Client: The target is a DUF3775 domain-containing protein from Pseudoalteromonas: MNKQQALAEFVTFGPHKAQALNILLSDNSAVSLAISKAMLSVVLAKYLSGEIDEDELENWAGFVELRDEVDCTLIEDYLYALNNPELMGGINLDSIGNMLKLIKG

The starting nanobody, numbered sequentially along its chain, is: QVQLVESGGGLVQTGDSLRLSCAASGRTSSTFLMGWFRQAPGKERELVAAIYAGSGSSYYADFAKGRFTISRDNAKNMLYLRMSSLKPEDTAVYYCAAISNSGGGSSLRDIAYWGQGTQVTVSS

In silico complex, binder last:
């Protein structure tokens, strides 16, 4: 996989994240990834299924917001809420379920 | 900033078990992921195993599946790698690593923290 594919794999908690992390930390080339609503939906679904918990989702939101390599413009309102969870009454199954509905609807 | 110190390496025989330890200190609260990497002479550094800070979900490189176990003790800020059924091919310097926002950098490389490494040598 190339570096852009590796970044996408890593930020979506993908099944090949071990290979992706190796590429990201060893390859010095420039990369840029725009996080789509579809990618965000994958991450939110992994929270809802229990694959990642609320701390992991909060850490993810902070991580992607601050990366030079990651363009969050397409999801910025959702990311703002994830980084300020009091605005949703916290990160829980109801608030993230509602967020996922808004993305799909 | 996060500081990482590995220990537990050494010379062992094929088939032996060994546990590596990594002590984490500093600003550990923003740690997203911790892991073990290894580098054999003349080869590129490669992931062995990683563990997410929250749920403790872990994943492994193919060569490590079934033989190595990553675990974490949050109360002690310790990361472990239990290695069993060791082979000469496992000979490498093993590094503890963390990905953490505690350093204020914005590049992926600027948020990766590395220990000094611990040598594991598996003789035939």
């Amino acid at each position: 996989m190339n570096k852009q594919q590796a970044l996408a794999e890593f930020v979506t908690f993908g099944p090949h994240k071990a290979q992706a992390l190796n590429i990201l930390l060893s390859d010095n080339s420039a990369v840029s990834l725009a996080i789509s609503k579809a990618m965000l939906s994958v991450v939110l679904a992994k929270y809802l299924s229990g694959e990642i918990d609320e701390d992991e989702l909060e850490n993810w939101a902070g991580f992607v917001e601050l990366r030079d390599e990651v363009d969050c413009t397409l999801i910025e309102d959702y990311l703002y809420a994830l980084n300020n969870p009091e605005l949703m009454g916290g990160i829980n199954l109801d608030s993230i379920g509602n967020m996922l509905k808004l993305i799909k609807g | 900033q996060v500081q990482l110190v590995e220990s537990g390496g050494g010379l062992v025989q094929t088939g032996d078990s060994l546990r590596l330890s990594c002590a984490a200190s500093g600003r550990t609260s923003s740690t997203f992921l911790m892991g073990w990497f290894r580098q054999a002479p003349g080869k590129e550094r490669e992931l062995v195993a990683a563990i997410y800070a929250g749920s403790g979900s872990s994943y492994y490189a193919d060569f490590a599946k079934g033989r190595f176990t990553i675990s974490r003790d949050n109360a002690k800020n310790m990361l472990y790698l239990r290695m069993s059924s060791l082979k000469p091919e496992d000979t490498a310097v093993y590094y503890c690593a963390a990905i953490s926002n505690s350093g204020g950098g914005s590049s992926l490389r600027d948020i990766a923290y590395w220990g000094q490494g611990t040598q594991v040598t598996v003789s035939s």

Consultant: All the structures and binding outcomes here come from computation, and none from measurement.

Client: Is binding preserved in the variant with G54N and N101W?

Consultant: Yes, it is predicted to be essentially preserved. In the binder's CDR2, Asn54 hydrogen-bonds to target Glu56, which glycine only grazed. In CDR3, Trp101 trades a hydrogen bond to target Arg67 for packing against Phe13, Asn59, Trp60 and Phe63. Binder Phe32 loses contact with two of those, Asn59 and Trp60, so gains and losses may cancel. The starting sequence remains the working design.

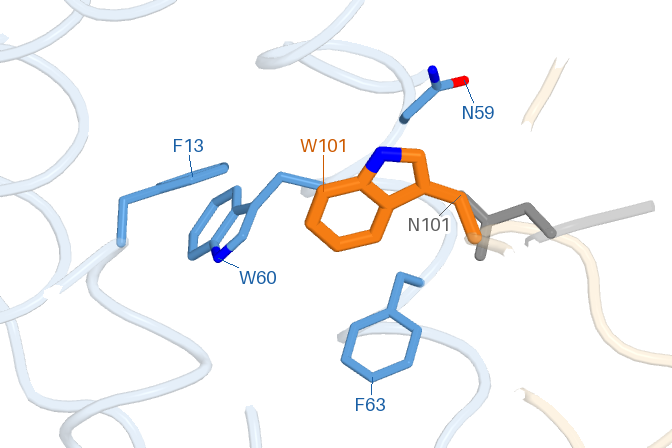
N101W beside target Phe13, Asn59, Trp60 and Phe63, with the old binder overlaid on the new pose, the old side chain gray, the new one orange and target residues blue. Here and below, any dashes link polar atoms that lie close in one sampled model; the text follows the consensus of the predictions, so the two can differ.

Client: Verdict on Y52H with Y59R?

Consultant: Strongly detrimental in the prediction, with no reliable pose. Both CDR2 tyrosines lie against target Lys17, with Tyr52 also touching Phe13 and Glu56, and Tyr59 touching Ala18. A smaller ring and a positive charge plausibly cover that patch poorly, though their effects can't be separated.

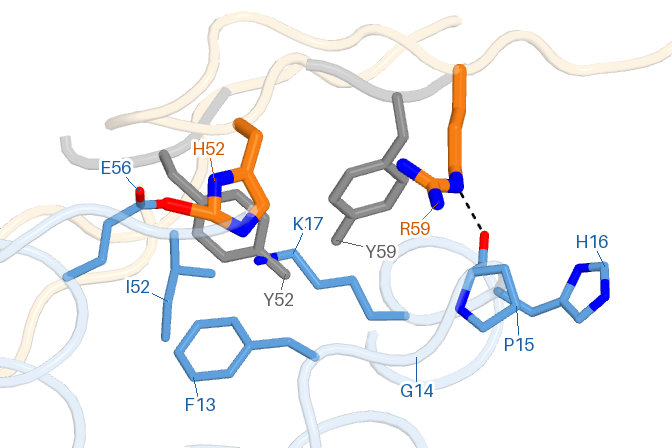
Y52H and Y59R, with target residues including Phe13, Lys17 and Glu56.

Client: Does N101W with R109G improve binding, or is it a liability?

Consultant: It's a predicted liability, and the binder's placement becomes uncertain. The pair removes two CDR3 hydrogen bonds, from Asn101 to target Arg67 and from Arg109 to target Asn28. Tryptophan was tolerated in the first round, which casts suspicion on Gly109, but its partner there was different.

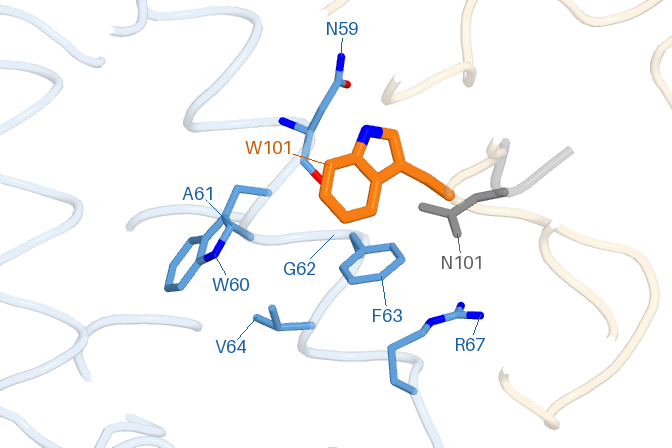
N101W overlaid on the earlier pose, near target Asn59, Trp60, Phe63 and Arg67.

Client: Compared with the working design, does the Y52F and L108G version bind better?

Consultant: No, predicted binding declines, and no dependable pose emerges. Phe52 keeps the ring and sheds only a hydroxyl. Gly108 removes the whole CDR3 side chain that rested on target Leu24, Phe63 and Glu69. Uncovering that largely hydrophobic patch seems the likelier cost.

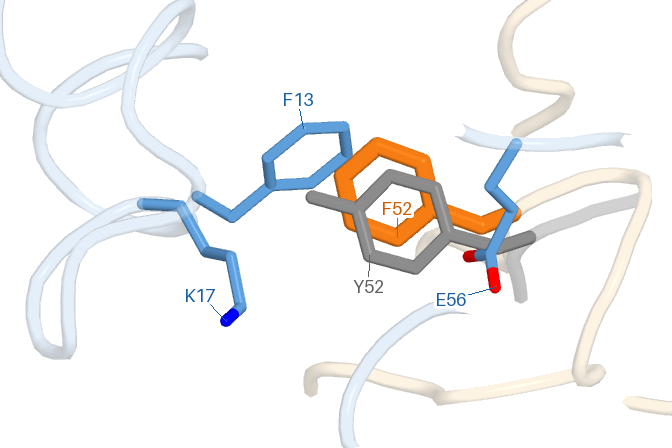
Y52F with target Phe13, Lys17 and Glu56.

Client: Suppose someone swapped in G54S and S102D. Would that be an upgrade?

Consultant: Yes, a predicted upgrade. Binder Gly54 only skims the target's acidic Asp53, Asp55 and Glu56, whereas serine's hydroxyl donates a hydrogen bond to Asp53. CDR3 position 102 makes no lasting contact either way. Binder Leu33 also gains target Phe10, and Leu108 gains target Leu25. The new bond is an appealing explanation, though it isn't isolated. Both replacements enter the working design.

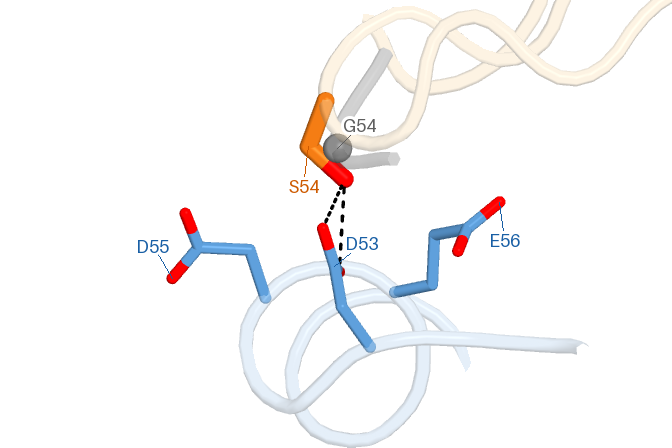
G54S with target Asp53, Asp55 and Glu56.

Client: Does binding survive F32R with L108P?

Consultant: No, it is predicted to fall sharply, with no trustworthy pose. Phe32 in CDR1 rests on target Asn59 and Phe63, and arginine brings a charge to that aromatic contact. Binder Leu108 covers target Leu24, Leu25 and Phe63 while its backbone bonds to Glu69. Proline has less reach and no backbone NH, so both roles may suffer.

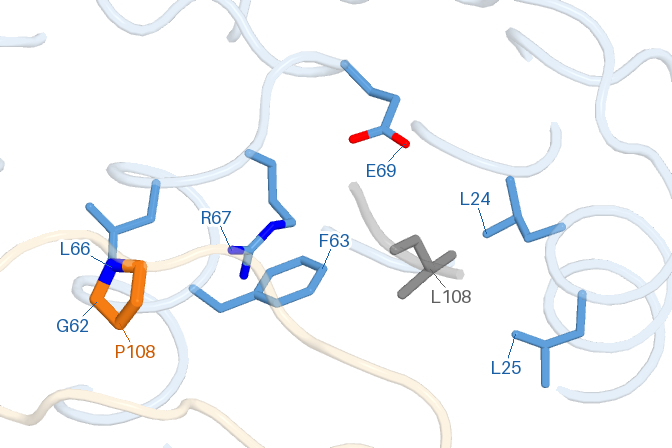
L108P overlaid on the earlier pose, near target Leu24, Leu25, Phe63 and Glu69.

Client: Your verdict on F32S plus L33M?

Consultant: Heavily detrimental, as modelled, and the pose is unresolved. Serine removes the CDR1 ring that meets target Asn59 and Phe63. Methionine is still hydrophobic, but more flexible than the leucine lying against target Phe10 and Leu21. Disturbing both neighbours probably loosens this loop's fit.

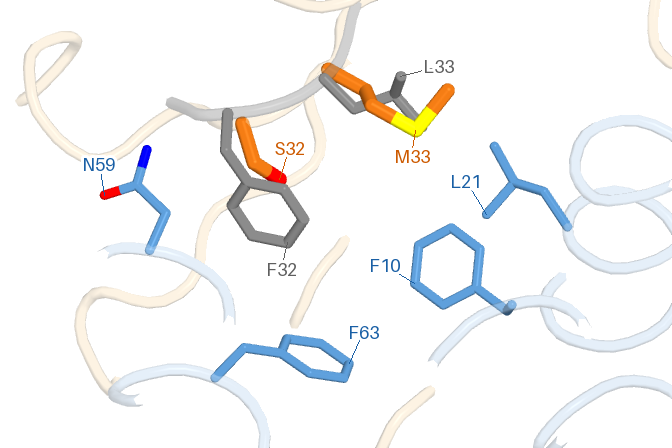
F32S and L33M with target Phe10, Leu21, Asn59 and Phe63.

Client: Is F32Y with Y59K an improvement or a liability?

Consultant: A liability, by prediction. Binder Tyr32 keeps the phenylalanine's contacts and adds target Phe10. Binder Lys59 loses target Ala18 and puts a positive charge near target Lys17, so repulsion is a plausible cost. Hydrogen bonds to target Asp53, Arg67 and Asp68 also disappear.

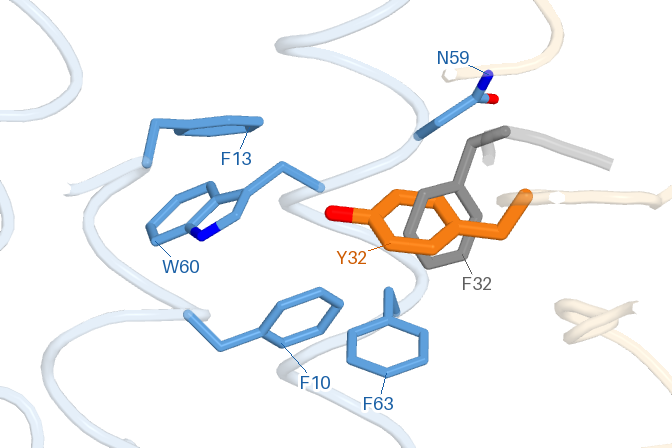
F32Y with target Phe10, Phe13, Asn59, Trp60 and Phe63.

Client: Against the working design, has binding improved with S55K and S57K?

Consultant: No, computed binding has declined. In CDR2, Lys55 forms a salt bridge with target Asp53, and Lys57 bonds to the backbone of target Glu51, which serine scarcely reached. However, Ser55's bond to target Glu56 goes, as does framework Phe37's contact with target Leu21. Exposed salt bridges often gain little because water competes for the charges, which may apply here.

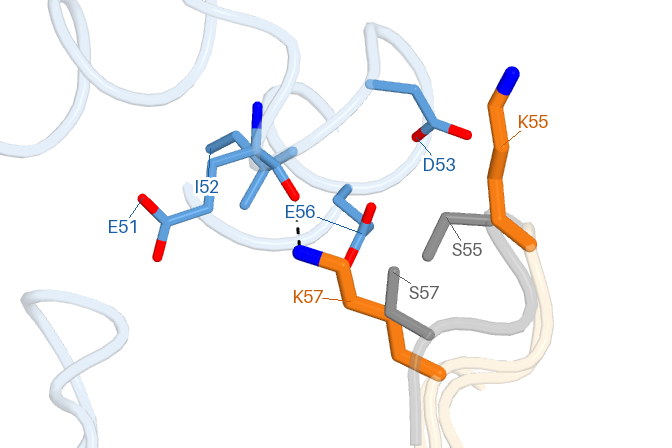
S55K and S57K with target Glu51, Ile52, Asp53 and Glu56.

Client: Would swapping in L33I and Y52L be an upgrade?

Consultant: No, a predicted downgrade. Binder Ile33 keeps target Phe10 but loses Leu21. Binder Leu52 keeps target Glu56 but loses Phe13 and Lys17. Both cover less than their predecessors, suggesting that shape and reach matter as well as hydrophobicity.

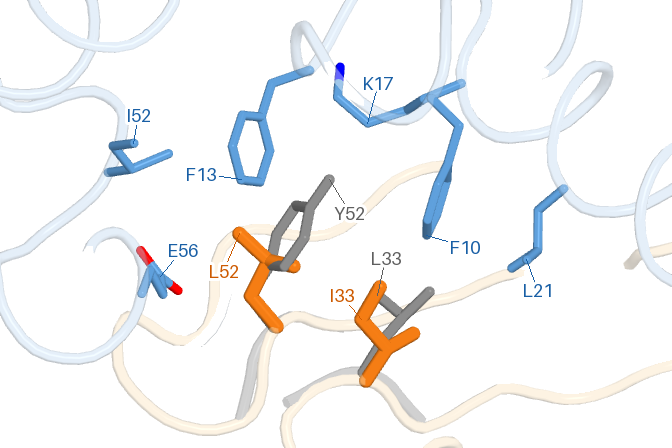
L33I and Y52L with target Phe10, Phe13, Lys17, Leu21 and Glu56.

Client: Is binding preserved with L108F and I111L?

Consultant: Preserved and improved, the prediction says. In CDR3, Phe108 keeps leucine's contacts and extends to target Phe10 and Leu21. Leu111 touches target Phe63 and Arg67, as isoleucine did. Binder Ile99 and Arg109 also settle against target Leu25. Fuller hydrophobic packing may outweigh binder Ser106's lost hydrogen bonds to target Arg67 and Asp68. Both replacements join the working design.

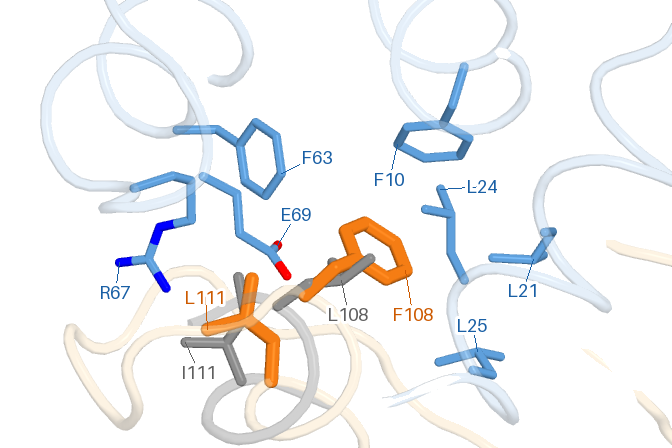
L108F and I111L with target Phe10, Leu21, Leu24, Leu25, Phe63, Arg67 and Glu69.

Client: Verdict on N101R with S106G?

Consultant: Detrimental in the model. In CDR3, Arg101 reaches target Asn59 and Gly62, leaving Phe63, where asparagine sat. Gly106 exchanges packing on target Asp68 for a backbone bond to it. Binder Ser54 also loses a bond it had acquired to target Asp55. Less packing and a floppier loop could explain the decline.

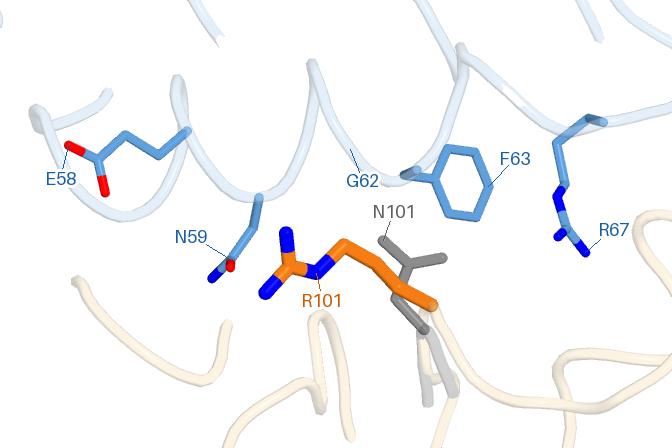
N101R with target Glu58, Asn59, Gly62, Phe63 and Arg67.

Client: Do G105D and A112T help binding or hinder it?

Consultant: They are expected to hinder it. In CDR3, Gly105's backbone bonds to target Arg67, while Asp105 loses that bond and sits near the like-charged target Asp68. Thr112 leans on target Leu25, which alanine hardly touched, but binder Ile99 loses that same contact. The repulsion and lost bond are the likely costs.

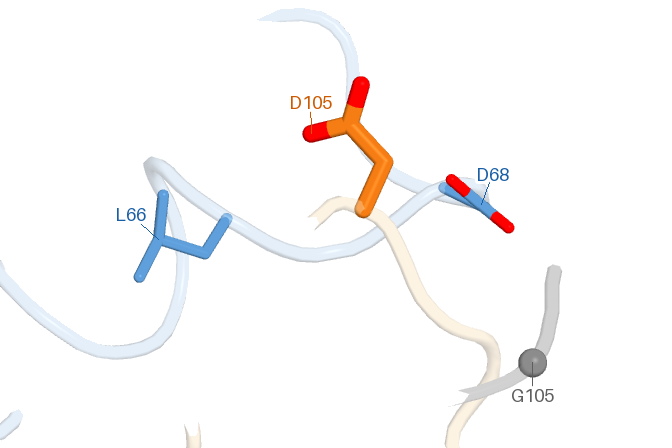
G105D near target Leu66 and Asp68, with the old binder overlaid on the new pose.

Client: Does the Y59R and G104R version bind better than the working design?

Consultant: No, modelled binding is weaker. Binder Arg59 leaves target Lys17 and Ala18 for salt bridges with Asp53 and Glu56. In CDR3, Arg104 finds no stable partner, where glycine brushed target Arg67. Packing on target Phe10 and Leu25 thins too. The charge pairs apparently don't repay the lost surface contact.

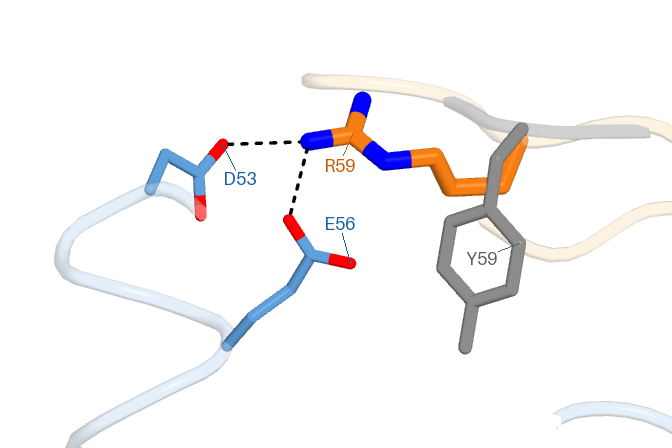
Y59R near target Asp53 and Glu56, with the old binder overlaid on the new pose.

Client: Suppose S107T and F108L went in. An upgrade?

Consultant: Yes, it is computed to be one. Binder Thr107 packs against target Glu69, which serine only brushed. Restored Leu108 gives up target Leu21 and the backbone bond to Glu69, but holds Phe10, Leu24, Leu25 and Phe63. Bonds return from binder Asn101 to target Arg67 and from Ser106 to Asp68. CDR3 may simply sit better, and the earlier gain need not have come from phenylalanine. The working design takes both replacements.

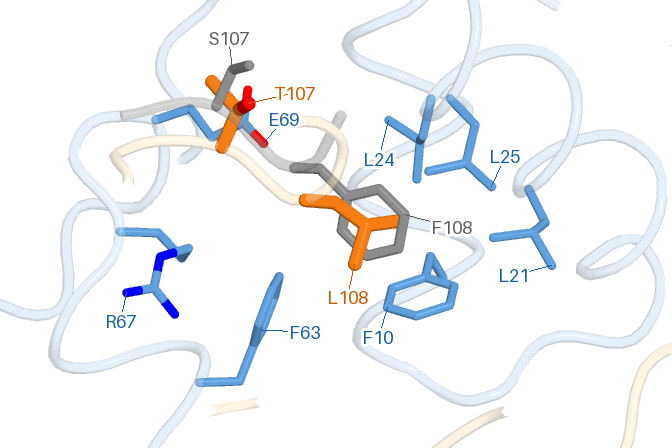
S107T and F108L with target Phe10, Leu21, Leu24, Leu25, Phe63, Arg67 and Glu69.

Client: Does binding hold up with L33W and Y59W?

Consultant: No, it is predicted to be greatly reduced. Binder Trp33 still meets target Phe10 and Leu21, and Trp59 still meets Lys17 and Ala18, so their own contacts don't explain it. Framework Phe37 and Leu47 both lose target Leu21, and binder Ser54 loses its bond to Asp53. The bulky rings may prop the surfaces apart.

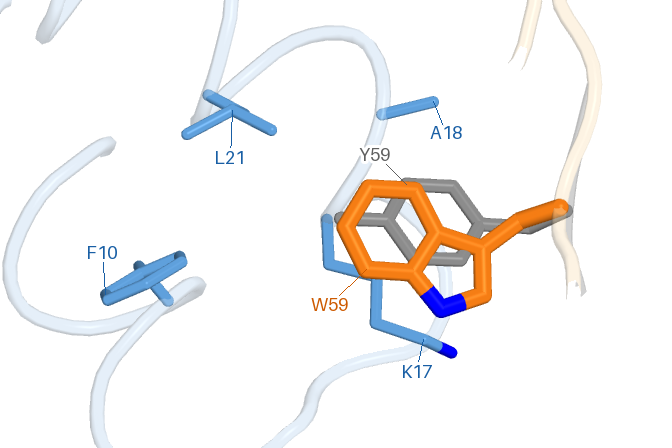
Y59W with target Phe10, Lys17, Ala18 and Leu21.

Client: And the verdict on Y59S with T107Q?

Consultant: Severely detrimental, by prediction. Binder Ser59 keeps target Lys17 but no longer covers Ala18, and framework Phe37 loses target Leu21. Binder Gln107 retains target Glu69 and adds a bond to the backbone of Ser29. Losing the tyrosine ring is the likelier cause, though the contacts hardly explain so large a drop.

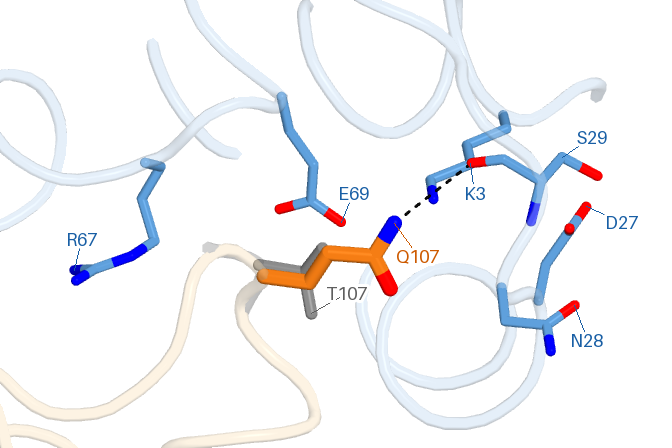
T107Q with target residues including Ser29, Arg67 and Glu69.

Client: Is Y52D with L108I a gain or a liability?

Consultant: A major predicted liability. Binder Asp52 loses tyrosine's contact with target Phe13 and sets a negative charge beside Glu56. Nearby Ser54 loses its bonds to target Asp53 and Asp55. Binder Ile108 regains the backbone bond to target Glu69 but loses Leu25. Repulsion and poorer packing may add up.

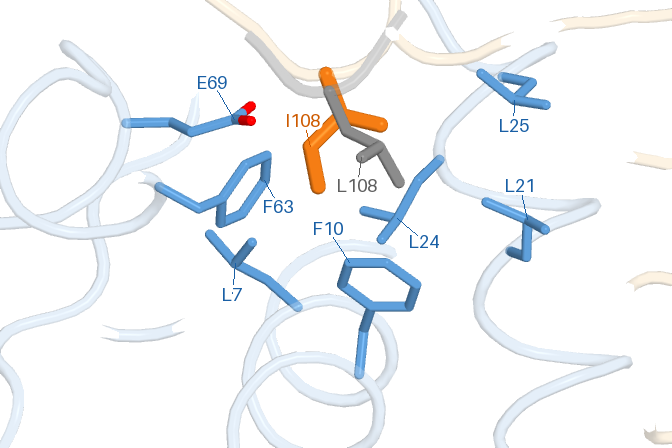
L108I with target residues including Phe10, Leu24, Leu25, Phe63 and Glu69.

Client: Compared with the working design, is binding improved by Y52D with G103K?

Consultant: No, predicted binding falls. Binder Asp52 again faces target Glu56, and both Ser54 bonds vanish again, which suggests that aspartate disrupts this acidic patch. In CDR3, Lys103 makes no consistent contact, where glycine skimmed target Leu66 and Arg67. The drop is milder than with L108I, hinting that isoleucine carried its own cost.

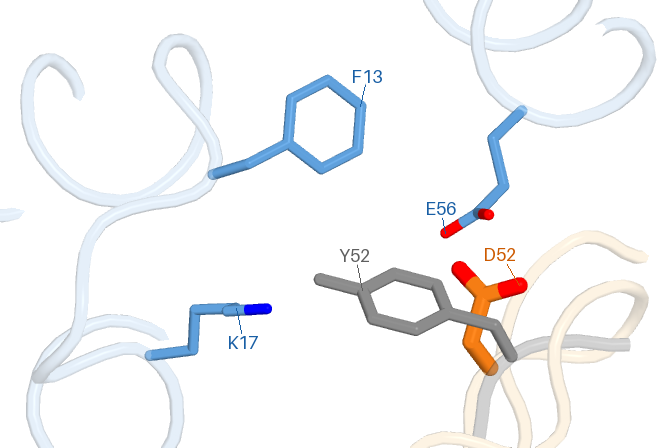
Y52D with target Phe13, Lys17 and Glu56.

Client: Which design comes out best overall?

Consultant: The one carrying G54S, S102D, S107T and I111L, with Leu108 as it began. It has a confidently modelled interface and is predicted to bind far better than the start: QVQLVESGGGLVQTGDSLRLSCAASGRTSSTFLMGWFRQAPGKERELVAAIYASSGSSYYADFAKGRFTISRDNAKNMLYLRMSSLKPEDTAVYYCAAISNDGGGSTLRDLAYWGQGTQVTVSS

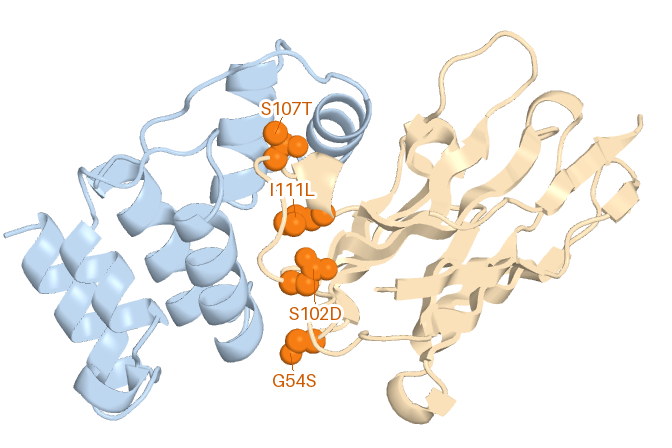
The whole final complex, with the target pale blue, the binder pale orange and side chains that differ from the start as orange spheres.

Client: What does this target want from a binder?

Consultant: The predictions favor close hydrophobic cover of target Phe10, Leu21, Leu24, Leu25 and Phe63. Binder Leu33, Ile99, Leu108 and Leu111 supply it, along with framework Phe37, Leu47 and Trp114. Position 108 suits leucine or phenylalanine. They also favor a ring at binder position 32, Tyr52 against target Phe13 and Glu56, and Tyr59 against target Lys17 and Ala18.

Around that core, they favor small polar residues: binder Ser54 and Ser55 for target Asp53, Asp55 and Glu56, and binder Asn101, Gly105, Ser106 and Thr107 for target Arg67, Asp68 and Glu69.

Since the replacements came in pairs, individual blame is inferred. Still, the predictions argue against acids at binder positions 52 and 105, positive charge at 59, glycine or proline at 108, tryptophans at 33 and 59 together, and giving up snug contacts to gain salt bridges.